Antibody Fv design against a Bacillales NIPSNAP protein

This site asks a binder to cover hydrophobic and charged groups that lie side by side. The target, a NIPSNAP protein from Bacillales, presents a largely helical surface where aromatic and aliphatic side chains mix with acids, arginines and a loop containing serines. Burying the nonpolar parts is generally favorable, but any polar group stripped of water along the way needs a new partner.

Target sequence: MSKVFVEYAIKSTYRESFLIYMQQWQRREGRLELLEGTDQCGLFVEIWNGVTYEEYISLKQDRLHGSVSASHQAAWEDWIEGGLRKLHIWHFSQVTST

Starting Fv: VH: EVQLVQSGAEVKKPGESLKISCKGSGYIFSRERIGWVRQMPGKGLEWMGIIFPLDGITRYSPSFQGQVTISADKSITTAYLQWSSLKASDTAMYYCAREEGDYGGFSLALWGQGTLVTVSS VL: DIVMTQTPLSSPVTLGQPASISCRSSQSLVGYFGYIYVSWLQQRPGQPPRLLIYEASNRYSGVPDRFSGSGAGTDFTLKISRVEAEDVGVYYCMQNKQSPVTFGGGTKVEIK

The predicted pose of the binder on its target:
């Protein structure tokens, strides 16, 4: 089981715009979970379940330098505290003991 | 009744300013994006830019950046397209369109009727 | 900018016969969700554009089933299985994967 985590802080003035956009993604993509920090309001984590390493490389490129970052509908650079350079993304594999 | 209704046809001279409107009704205006599309006489479609009325953030096609201003007034559910100084080459039909998130993905699914702008001496 | 190349430019068709319109993009239109950022629009004479197909193959509400879309990656096709008089107009493919949104040059469908 492999997961991708995406982490960023959303400016309070754009929280509603961001959530509206992400709700559309969540309705369309069952692999996506969106979480907000319990003690850190405005800090969000995306969890993408079942994403291969190859998919992660493509996803990372799109989020930072490609079609998602250049989307005409999502203002990621404006939404994120400190801009896109503050979007962090990782791929994790489940730890197995056998 | 979900619709976009645009302001009427305009006849202008070069150098004049113009602001045309697109009024949305039958839905929550602030929560849907409005784009503007130009169609020159006998030509295809050209995307000009888009606004999200909720936060006022705009994005322009590079071909139109600095040439027009896109804006919205949520209180009267209206989006605008504006020129500070018209040129004869601005003669065209201008459409506004809404992007439907749930069923049309990120496509332009709802269109206004168009506003014909004629710029001549 | 993503270039959308549309063929043919004109498609005269006998009533009741099929029509096929091709669109090629300069880069892949598949997003990281597997979403295909391709739509097809119909513009009847004197009317605003109308959405026919979204996500390459899904018919929009109220669109007759004689319209179908297909394709993946960079090559996309709109088909009209049996052309009717009301289908006369110009058809555009469109991508909204990245800004700016771009359209194909249009295909005029007309009855010969």
């Amino acid at each position: 089981m492999s997961k991708v985590f995406v982490e960023y802080a959303i400016k309070s003035t754009y929280r509603e715009s961001f959530l509206i956009y992400m709700q559309q993604w969540q309705r369309r993509e069952g692999r996506l979970e969106l979480l907000e920090g319990t003690d850190q309001c405005g800090l969000f984590v995306e969890i993408w379940n079942g994403v291969t390493y190859e998919e992660y490389i493509s996803l990372k490129q799109d989020r930072l330098h490609g079609s998602v970052s250049a989307s005409h509908q999502a203002a990621w650079e404006d939404w994120i505290e400190g801009g896109l350079r503050k979007l962090h993304i990782w791929h994790f594999s489940q730890v197995t003991s056998t | 009744e979900v619709q976009l209704v645009q302001s009427g046809a305009e006849v202008k001279k070069p150098g004049e300013s113009l602001k045309i409107s697109c009024k949305g009704s039958g839905y929550i205006f602030s929560r849907e994006r409005i784009g503007w599309v130009r169609q020159m006489p006998g030509k295809g479609l050209e995307w000009m830019g888009i606004i999200f009325p909720l936060d006022g953030i705009t994005r322009y096609s590079p071909s139109f950046q600095g040439q027009v201003t896109i804006s919205a007034d949520k209180s009267i559910t209206t989006a605008y397209l504006q020129w500070s100084s018209l040129k004869a080459s601005d003669t065209a039909m201008y459409y506004c369109a809404r992007e439907e998130g749930d069923y049309g993905g990120f496509s332009l699914a709802l269109w206004g009727q168009g506003t014909l702008v004629t710029v001549s001496s | 900018d993503i270039v959308m190349t549309q063929t043919p430019l004109s498609s005269p068709v006998t009533l009741g016969q099929p029509a096929s319109i091709s669109c090629r993009s300069s880069q892949s239109l598949v997003g990281y969700f597997g979403y295909i950022y391709v739509s097809w629009l119909q513009q009847r004479p004197g009317q605003p554009p109308r959405l026919l197909i979204y996500e390459a193959s899904n018919r929009y509400s109220g669109v007759p089933d004689r319209f179908s879309g297909s394709g993946a990656g960079t090559d996309f096709t709109l088909k009209i299985s049996r052309v009717e008089a009301e289908d006369v107009g110009v058809y555009y493919c469109m991508q909204n994967k990245q800004s700016p949104v771009t359209f194909g040059g249009g295909t005029k469908v007309e009855i010969k």

All structures and binding effects here are model predictions, and experiments might show otherwise. Numbering runs sequentially along each chain and follows no antibody scheme. Binder residues are labelled VH or VL, and all others belong to the target. Each mutant is made from, and compared with, the parent, meaning the best design so far.

VL S99I, in CDR-L3, leaves predicted binding about the same. The serine lies against target His72 and makes a backbone hydrogen bond with Ala70. The isoleucine contacts Ser71 and His72, but that hydrogen bond disappears, as does the contact between VL Val101 and His72. The gain and the losses may simply cancel, and the parent stays.

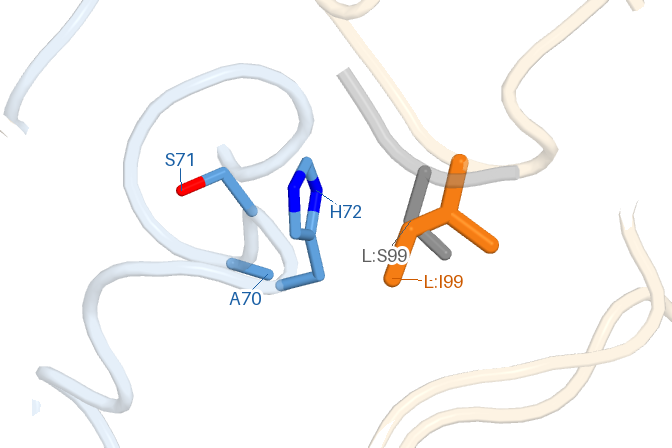
VL S99I beside target Ala70, Ser71 and His72, with the old side chain gray, the new one orange and target residues blue. Dashes in these pictures mark polar contacts in a single prediction; the discussion ignores those that don't recur across predictions.

VH G101L in CDR-H3, paired with VL Q98K in CDR-L3, makes no appreciable difference to the modelled interface. The leucine rests against target Gln24, which the glycine only grazes. The lysine has no lasting partner, where the glutamine brushes Ser67 and Ala70. Little contact is gained or lost, and neither mutation is kept.

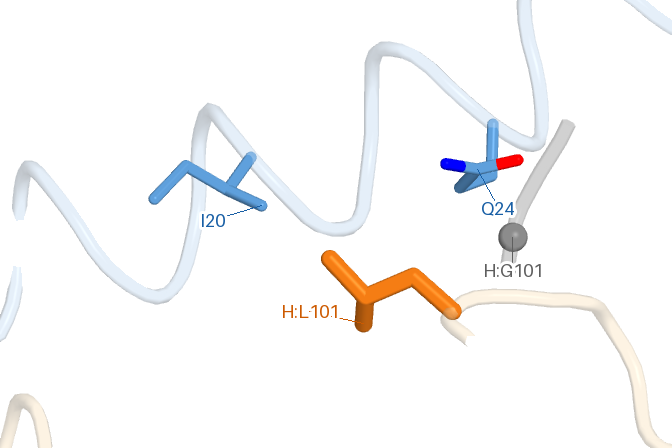
VH G101L with target Ile20 and Gln24.

With VH I50N, in CDR-H2, the mutant is expected to bind about as well as the parent. Asparagine gives up most of the isoleucine's contact with target His72, while VH Phe106 picks up a contact there. VH Phe52 loses Ile20, and VL Ser99 loses both Ala70 and His72. The contacts do not explain why these losses cost so little. The starting design remains the parent.

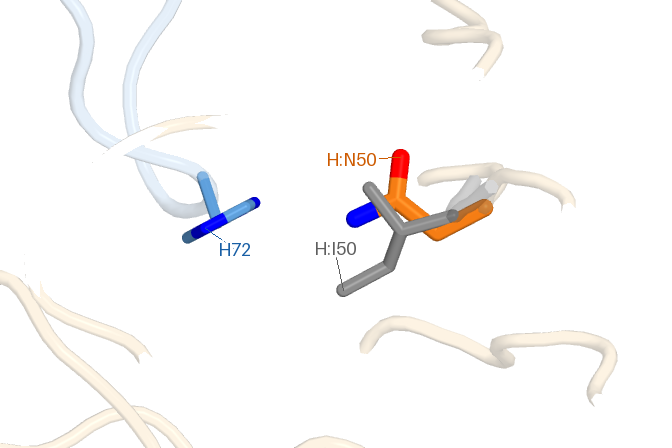
VH I50N with target His72.

The combination of VH E32H and R33F in CDR-H1 with VH G101L in CDR-H3 is predicted to stabilize the complex. VH position 32 has no lasting target contact before or after. VH Arg33 lies against Gln73 and hydrogen bonds to its backbone, whereas the phenylalanine sits on Ser71 and His72. VH Leu101 now reaches Tyr21 and His72 as well as Gln24.

The Fv also shifts on the target. VH Asp55 gains a hydrogen bond to Trp79, VH Ile50 meets Ser71 and VH Arg59 meets Ala74. In exchange, VH Arg31 loses its salt bridge to Glu16, VH Trp47 leaves His72 and VH Phe52 leaves Ile20. The two new hydrophobic side chains may favor this seating, but no single mutation can take the credit, and the same leucine brings no gain when paired with VL Q98K. All three mutations pass into the new parent.

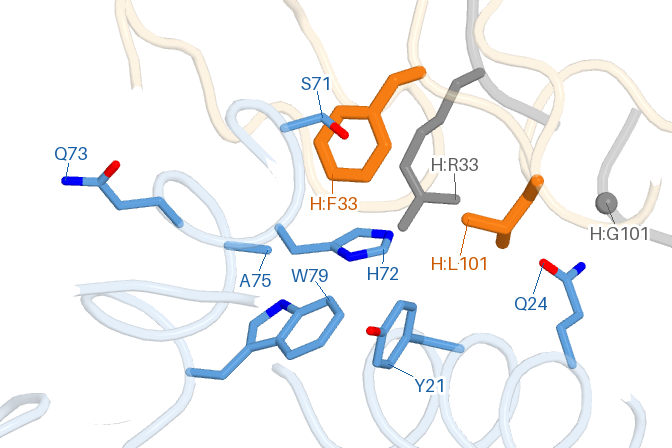
VH R33F and G101L with target residues including Tyr21, Gln24, Ser71, His72 and Gln73.

VL K97R, in CDR-L3, gives a better predicted binder. The lysine only skims target Asp62, Ser69 and Ala70, while the arginine forms a salt bridge with Asp62 and a hydrogen bond to the Ser67 backbone. Since the charge is unchanged, the benefit probably comes from the longer reach and multiple donors of the guanidinium group. Elsewhere, VH Phe33 gains Tyr21, VH Phe52 gains Trp79 and the VH Arg31 backbone bonds to Gln24, although VL Tyr32 loses Ser58. This mutant becomes the parent.

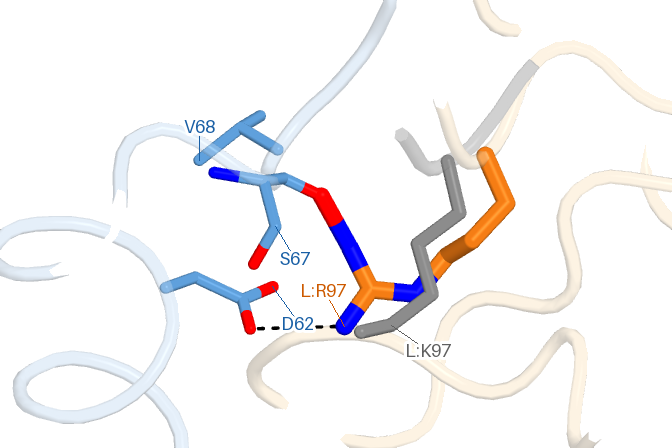
VL K97R with target Asp62, Ser67 and Val68.

When VL Y32V in CDR-L1 is combined with VL R97A, predicted binding is much weaker. The tyrosine hydrogen bonds to target Trp25 and Glu29 and also lies against Leu59, Asp62 and Val68. Valine keeps Leu59, Asp62 and a backbone hydrogen bond to the latter, but no longer reaches the rest. Alanine removes the salt bridge to Asp62. Both shortened side chains plausibly contribute, and the parent is retained.

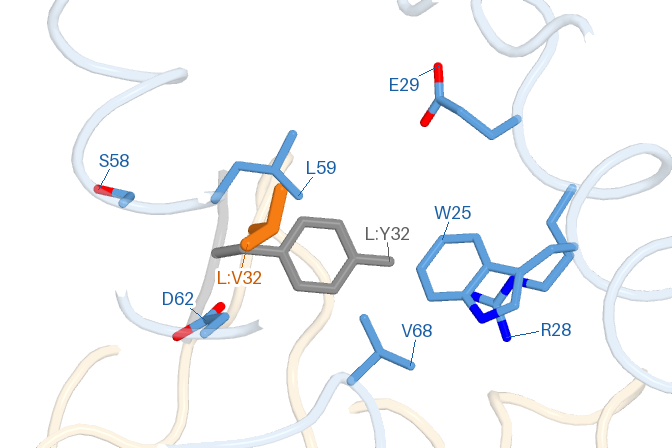
VL Y32V with target residues including Trp25, Glu29, Leu59, Asp62 and Val68.

With VH L54F in CDR-H2 and VL S99I in CDR-L3, the modelled interface improves. Phenylalanine keeps the leucine's contacts with target Glu16 and Ser17 and extends to Ile20. Isoleucine preserves the serine's backbone hydrogen bond to Gln73 and adds packing against Ala70, Gln73 and Ala74. VH Phe33 and VH Ile57 both gain Ala75, and VL Tyr32 regains Ser58.

Added nonpolar contact is the likely reason. VL S99I is neutral in the starting pose, where it costs a hydrogen bond, so it may suit the shifted pose better, or the phenylalanine may supply the gain. Both mutations are carried forward.

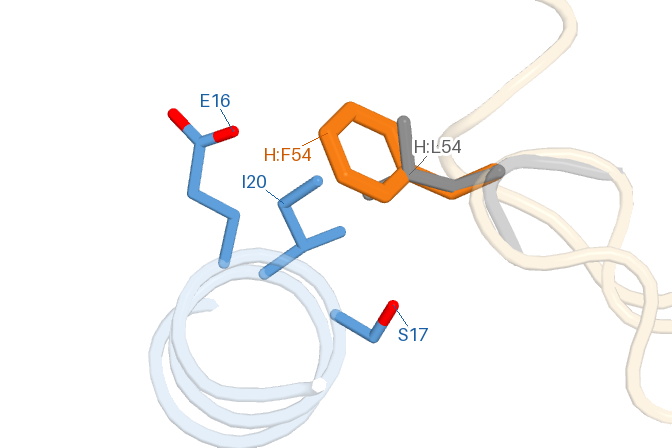
VH L54F with target Glu16, Ser17 and Ile20.

VL Y32M and Y35E, both in CDR-L1, are predicted to destabilize the complex greatly. Methionine touches target Trp48 and Leu59 but makes none of the hydrogen bonds of VL Tyr32. VL Tyr35 lies against Arg28 and hydrogen bonds to Glu29, and its replacement puts a carboxylate beside that same acid. Glu29 thus trades two hydrogen-bond partners for a probable repulsion. Neither mutation is kept.

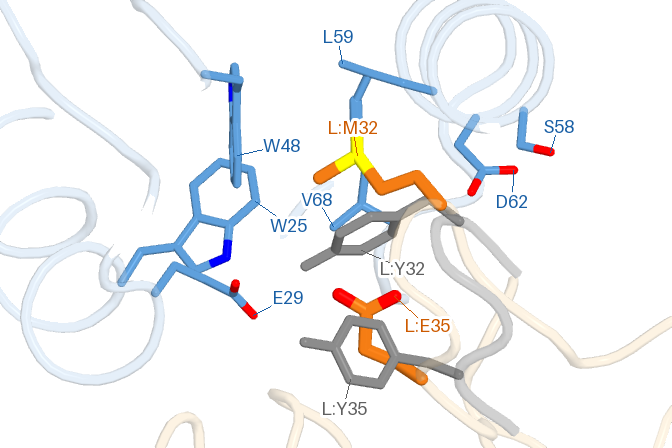
VL Y32M and Y35E with target residues including Trp25, Glu29, Trp48 and Leu59.

VH D55N in CDR-H2 together with VL R97Y yields a far poorer predicted binder. In the parent, the aspartate hydrogen bonds to target Ser17 and Trp79, and the arginine pairs with Asp62. The mutant cannot be placed reliably on the target, so its contacts are unknown. Disturbing polar anchors on both chains at once is a reasonable guess at the cause. The parent stands.

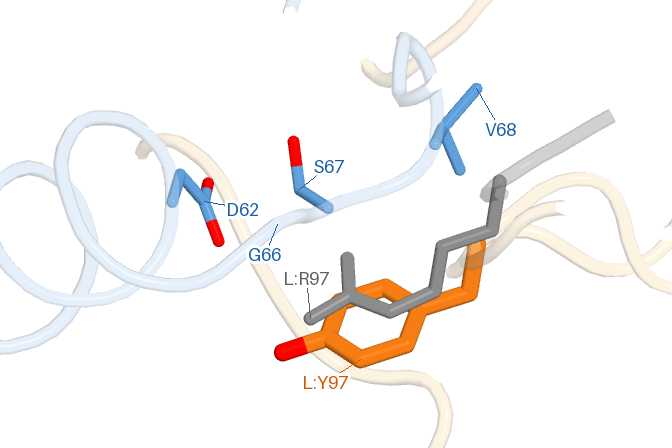
VL R97Y with target Asp62, Gly66, Ser67 and Val68.

The mutant carrying VH F33T and F54R is expected to be a much weaker binder. VH Phe33 spans target Tyr21, Ser71 and Ala75, while threonine scarcely reaches Ser71. Arginine at VH position 54 makes a salt bridge with Glu16 but gives up Ile20. The VH Arg31 bond to Gln24 and the VH Ile57 contact with Ala75 also go. The new ion pair apparently cannot repay the lost aromatic packing, and the parent keeps both rings.

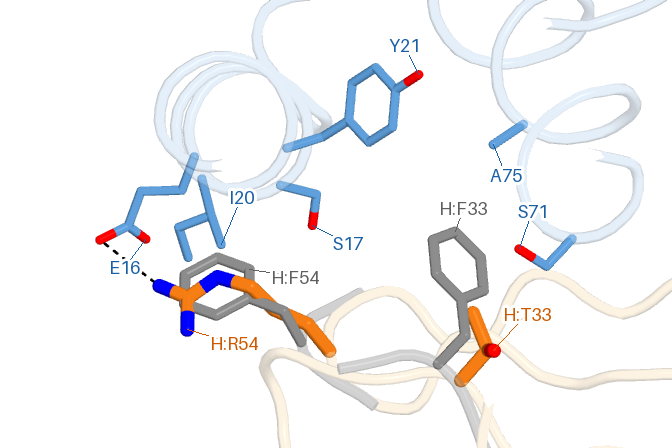
VH F33T and F54R with target Glu16, Ser17, Ile20, Tyr21, Ser71 and Ala75.

On combining VH F54P with VL Y32R, the modelled interface deteriorates sharply. Proline holds target Ser17 and Ile20 but loses Glu16, and it may constrain the CDR-H2 backbone. Arginine forms a salt bridge with Glu29 yet lacks the tyrosine's contacts with Trp25, Ser58 and Val68. The salt bridge between VH Asp102 and Arg27 is lost too. A complementary charge seems a poor substitute for the tyrosine ring, though the proline may share the blame. The parent is unchanged.

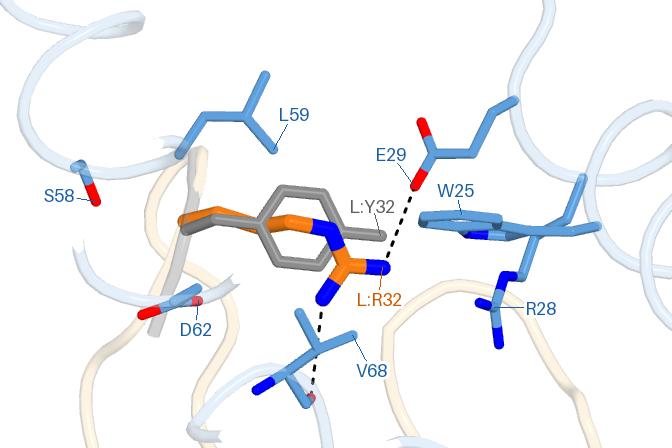
VL Y32R with target residues including Trp25, Glu29, Leu59, Asp62 and Val68.

For VL F33L in CDR-L1 with VL E55K in CDR-L2, predicted binding is weaker. Leucine keeps the phenylalanine's contacts with the target's Trp48 and Glu55 and its backbone bond to Ser58, but falls short of Val51 and Leu59. The lysine finds no steady partner, whereas VL Glu55 forms a salt bridge with Arg28. Either the thinner packing or the charge reversal could account for the decline, and both are set aside.

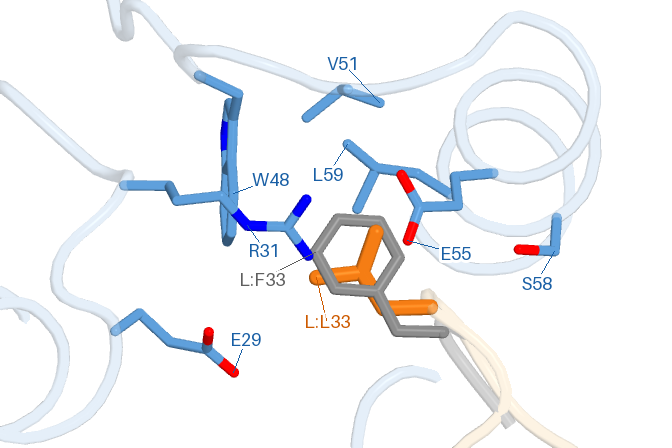
VL F33L with target residues including Trp48, Val51, Glu55, Ser58 and Leu59.

VH R59N in CDR-H2, with VL Y32M and VL R97L, makes a much poorer predicted binder. Asparagine still touches target Ala74 but loses the arginine's hydrogen bond to that backbone and its salt bridge with Asp78. Methionine retains much of the tyrosine's packing here, without the hydrogen bonds to Trp25 and Glu29. Leucine rests on Ser67 and cannot pair with Asp62. This suggests that packing alone does not replace these polar links, and the parent stays.

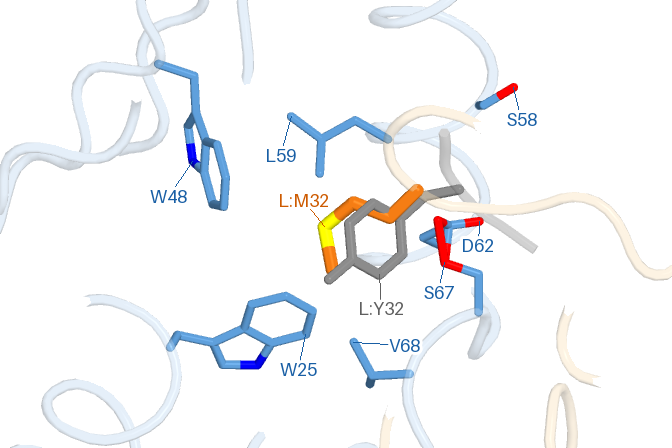
VL Y32M with target residues including Trp25, Leu59, Asp62 and Val68.

Together, VH F33Y, VH R59W and the CDR-L1 mutation VL Y37L are predicted to destabilize the complex severely. No dependable pose emerges, so only the parent's contacts offer clues. The mutations add a hydroxyl to the ring lying against target Tyr21, Ser71 and Ala75, remove the charge that pairs with Asp78, and remove the VL Tyr37 hydroxyl that can bond to the Val68 backbone. Their effects cannot be separated, and none is kept.

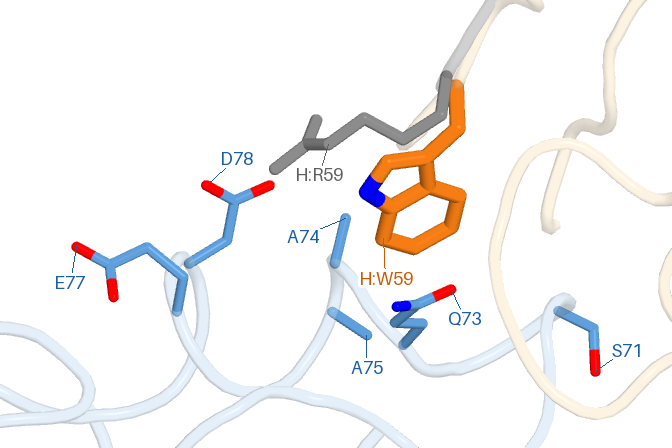
VH R59W with target residues including Ala74, Ala75, Glu77 and Asp78.

With VL G31E alone, in CDR-L1, predicted binding is far weaker. The glycine makes only glancing contact with target Asp62, and glutamate places a second negative charge next to it. VL Phe33 loses its backbone bond to Ser58, and VH Phe33 loses Ala75. Repulsion is the likeliest cause, although the loop may also need the small size or flexibility of glycine. The mutation is dropped.

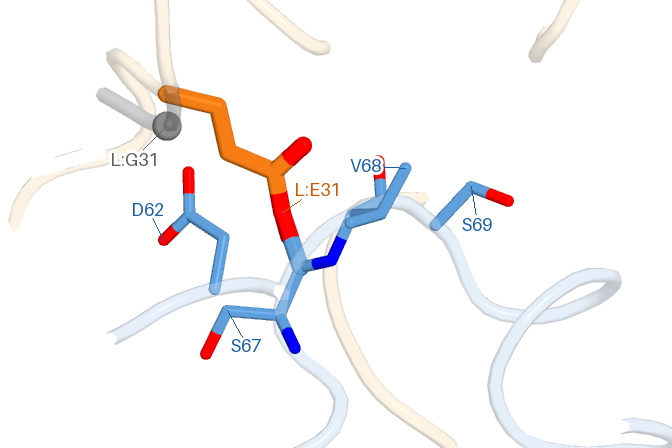
VL G31E with target Asp62, Ser67, Val68 and Ser69.

The best design overall carries VH E32H, R33F, L54F and G101L with VL K97R and S99I. It is expected to be a much stronger binder than the starting Fv, and its interface is modelled with confidence.

Final Fv: VH: EVQLVQSGAEVKKPGESLKISCKGSGYIFSRHFIGWVRQMPGKGLEWMGIIFPFDGITRYSPSFQGQVTISADKSITTAYLQWSSLKASDTAMYYCAREELDYGGFSLALWGQGTLVTVSS VL: DIVMTQTPLSSPVTLGQPASISCRSSQSLVGYFGYIYVSWLQQRPGQPPRLLIYEASNRYSGVPDRFSGSGAGTDFTLKISRVEAEDVGVYYCMQNRQIPVTFGGGTKVEIK

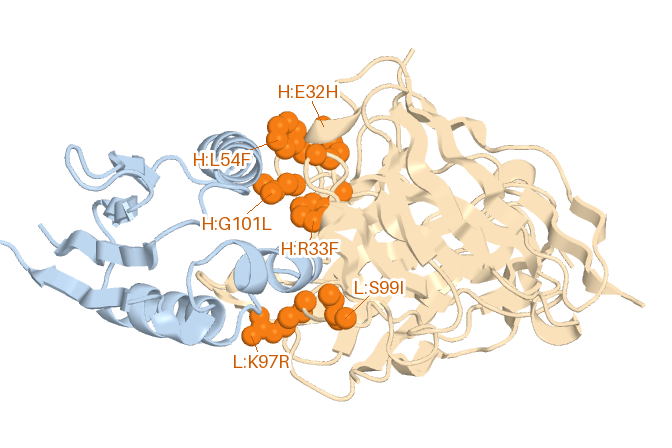
The whole final complex, with the target pale blue, the binder pale orange and side chains that differ from the start as orange spheres.

The predictions favor a binder that covers this target with large nonpolar side chains and supplies partners for its charges. On VH, that means phenylalanine at 33 against Tyr21, Ser71 and Ala75, phenylalanine at 54 reaching Ile20, and leucine at 101 along Tyr21, Gln24, Trp25 and Arg28. On VL, it means isoleucine at 99 against Ala70, Gln73 and Ala74, and an aromatic CDR-L1. VL Tyr32 combines broad packing with hydrogen bonds to Trp25 and Glu29, and every mutant that replaces it is a far poorer predicted binder, although each also carries other changes. VL Phe33, VL Tyr35 and VL Tyr37 extend that patch.

Among the polar contacts, the clearest support is for arginine at VL 97 facing target Asp62, and against glutamate at VL 31 beside the same acid, since single mutations isolate both. The favored design also pairs VH Arg59 with Asp78, VH Asp102 with Arg27, VL Glu55 with Arg28, and VH Asp55 with Ser17 and Trp79, though their individual worth is untested. The predictions argue against placing acids near Glu29 or Asp62, shrinking the interface aromatics, or trading a well-seated ring for a new salt bridge.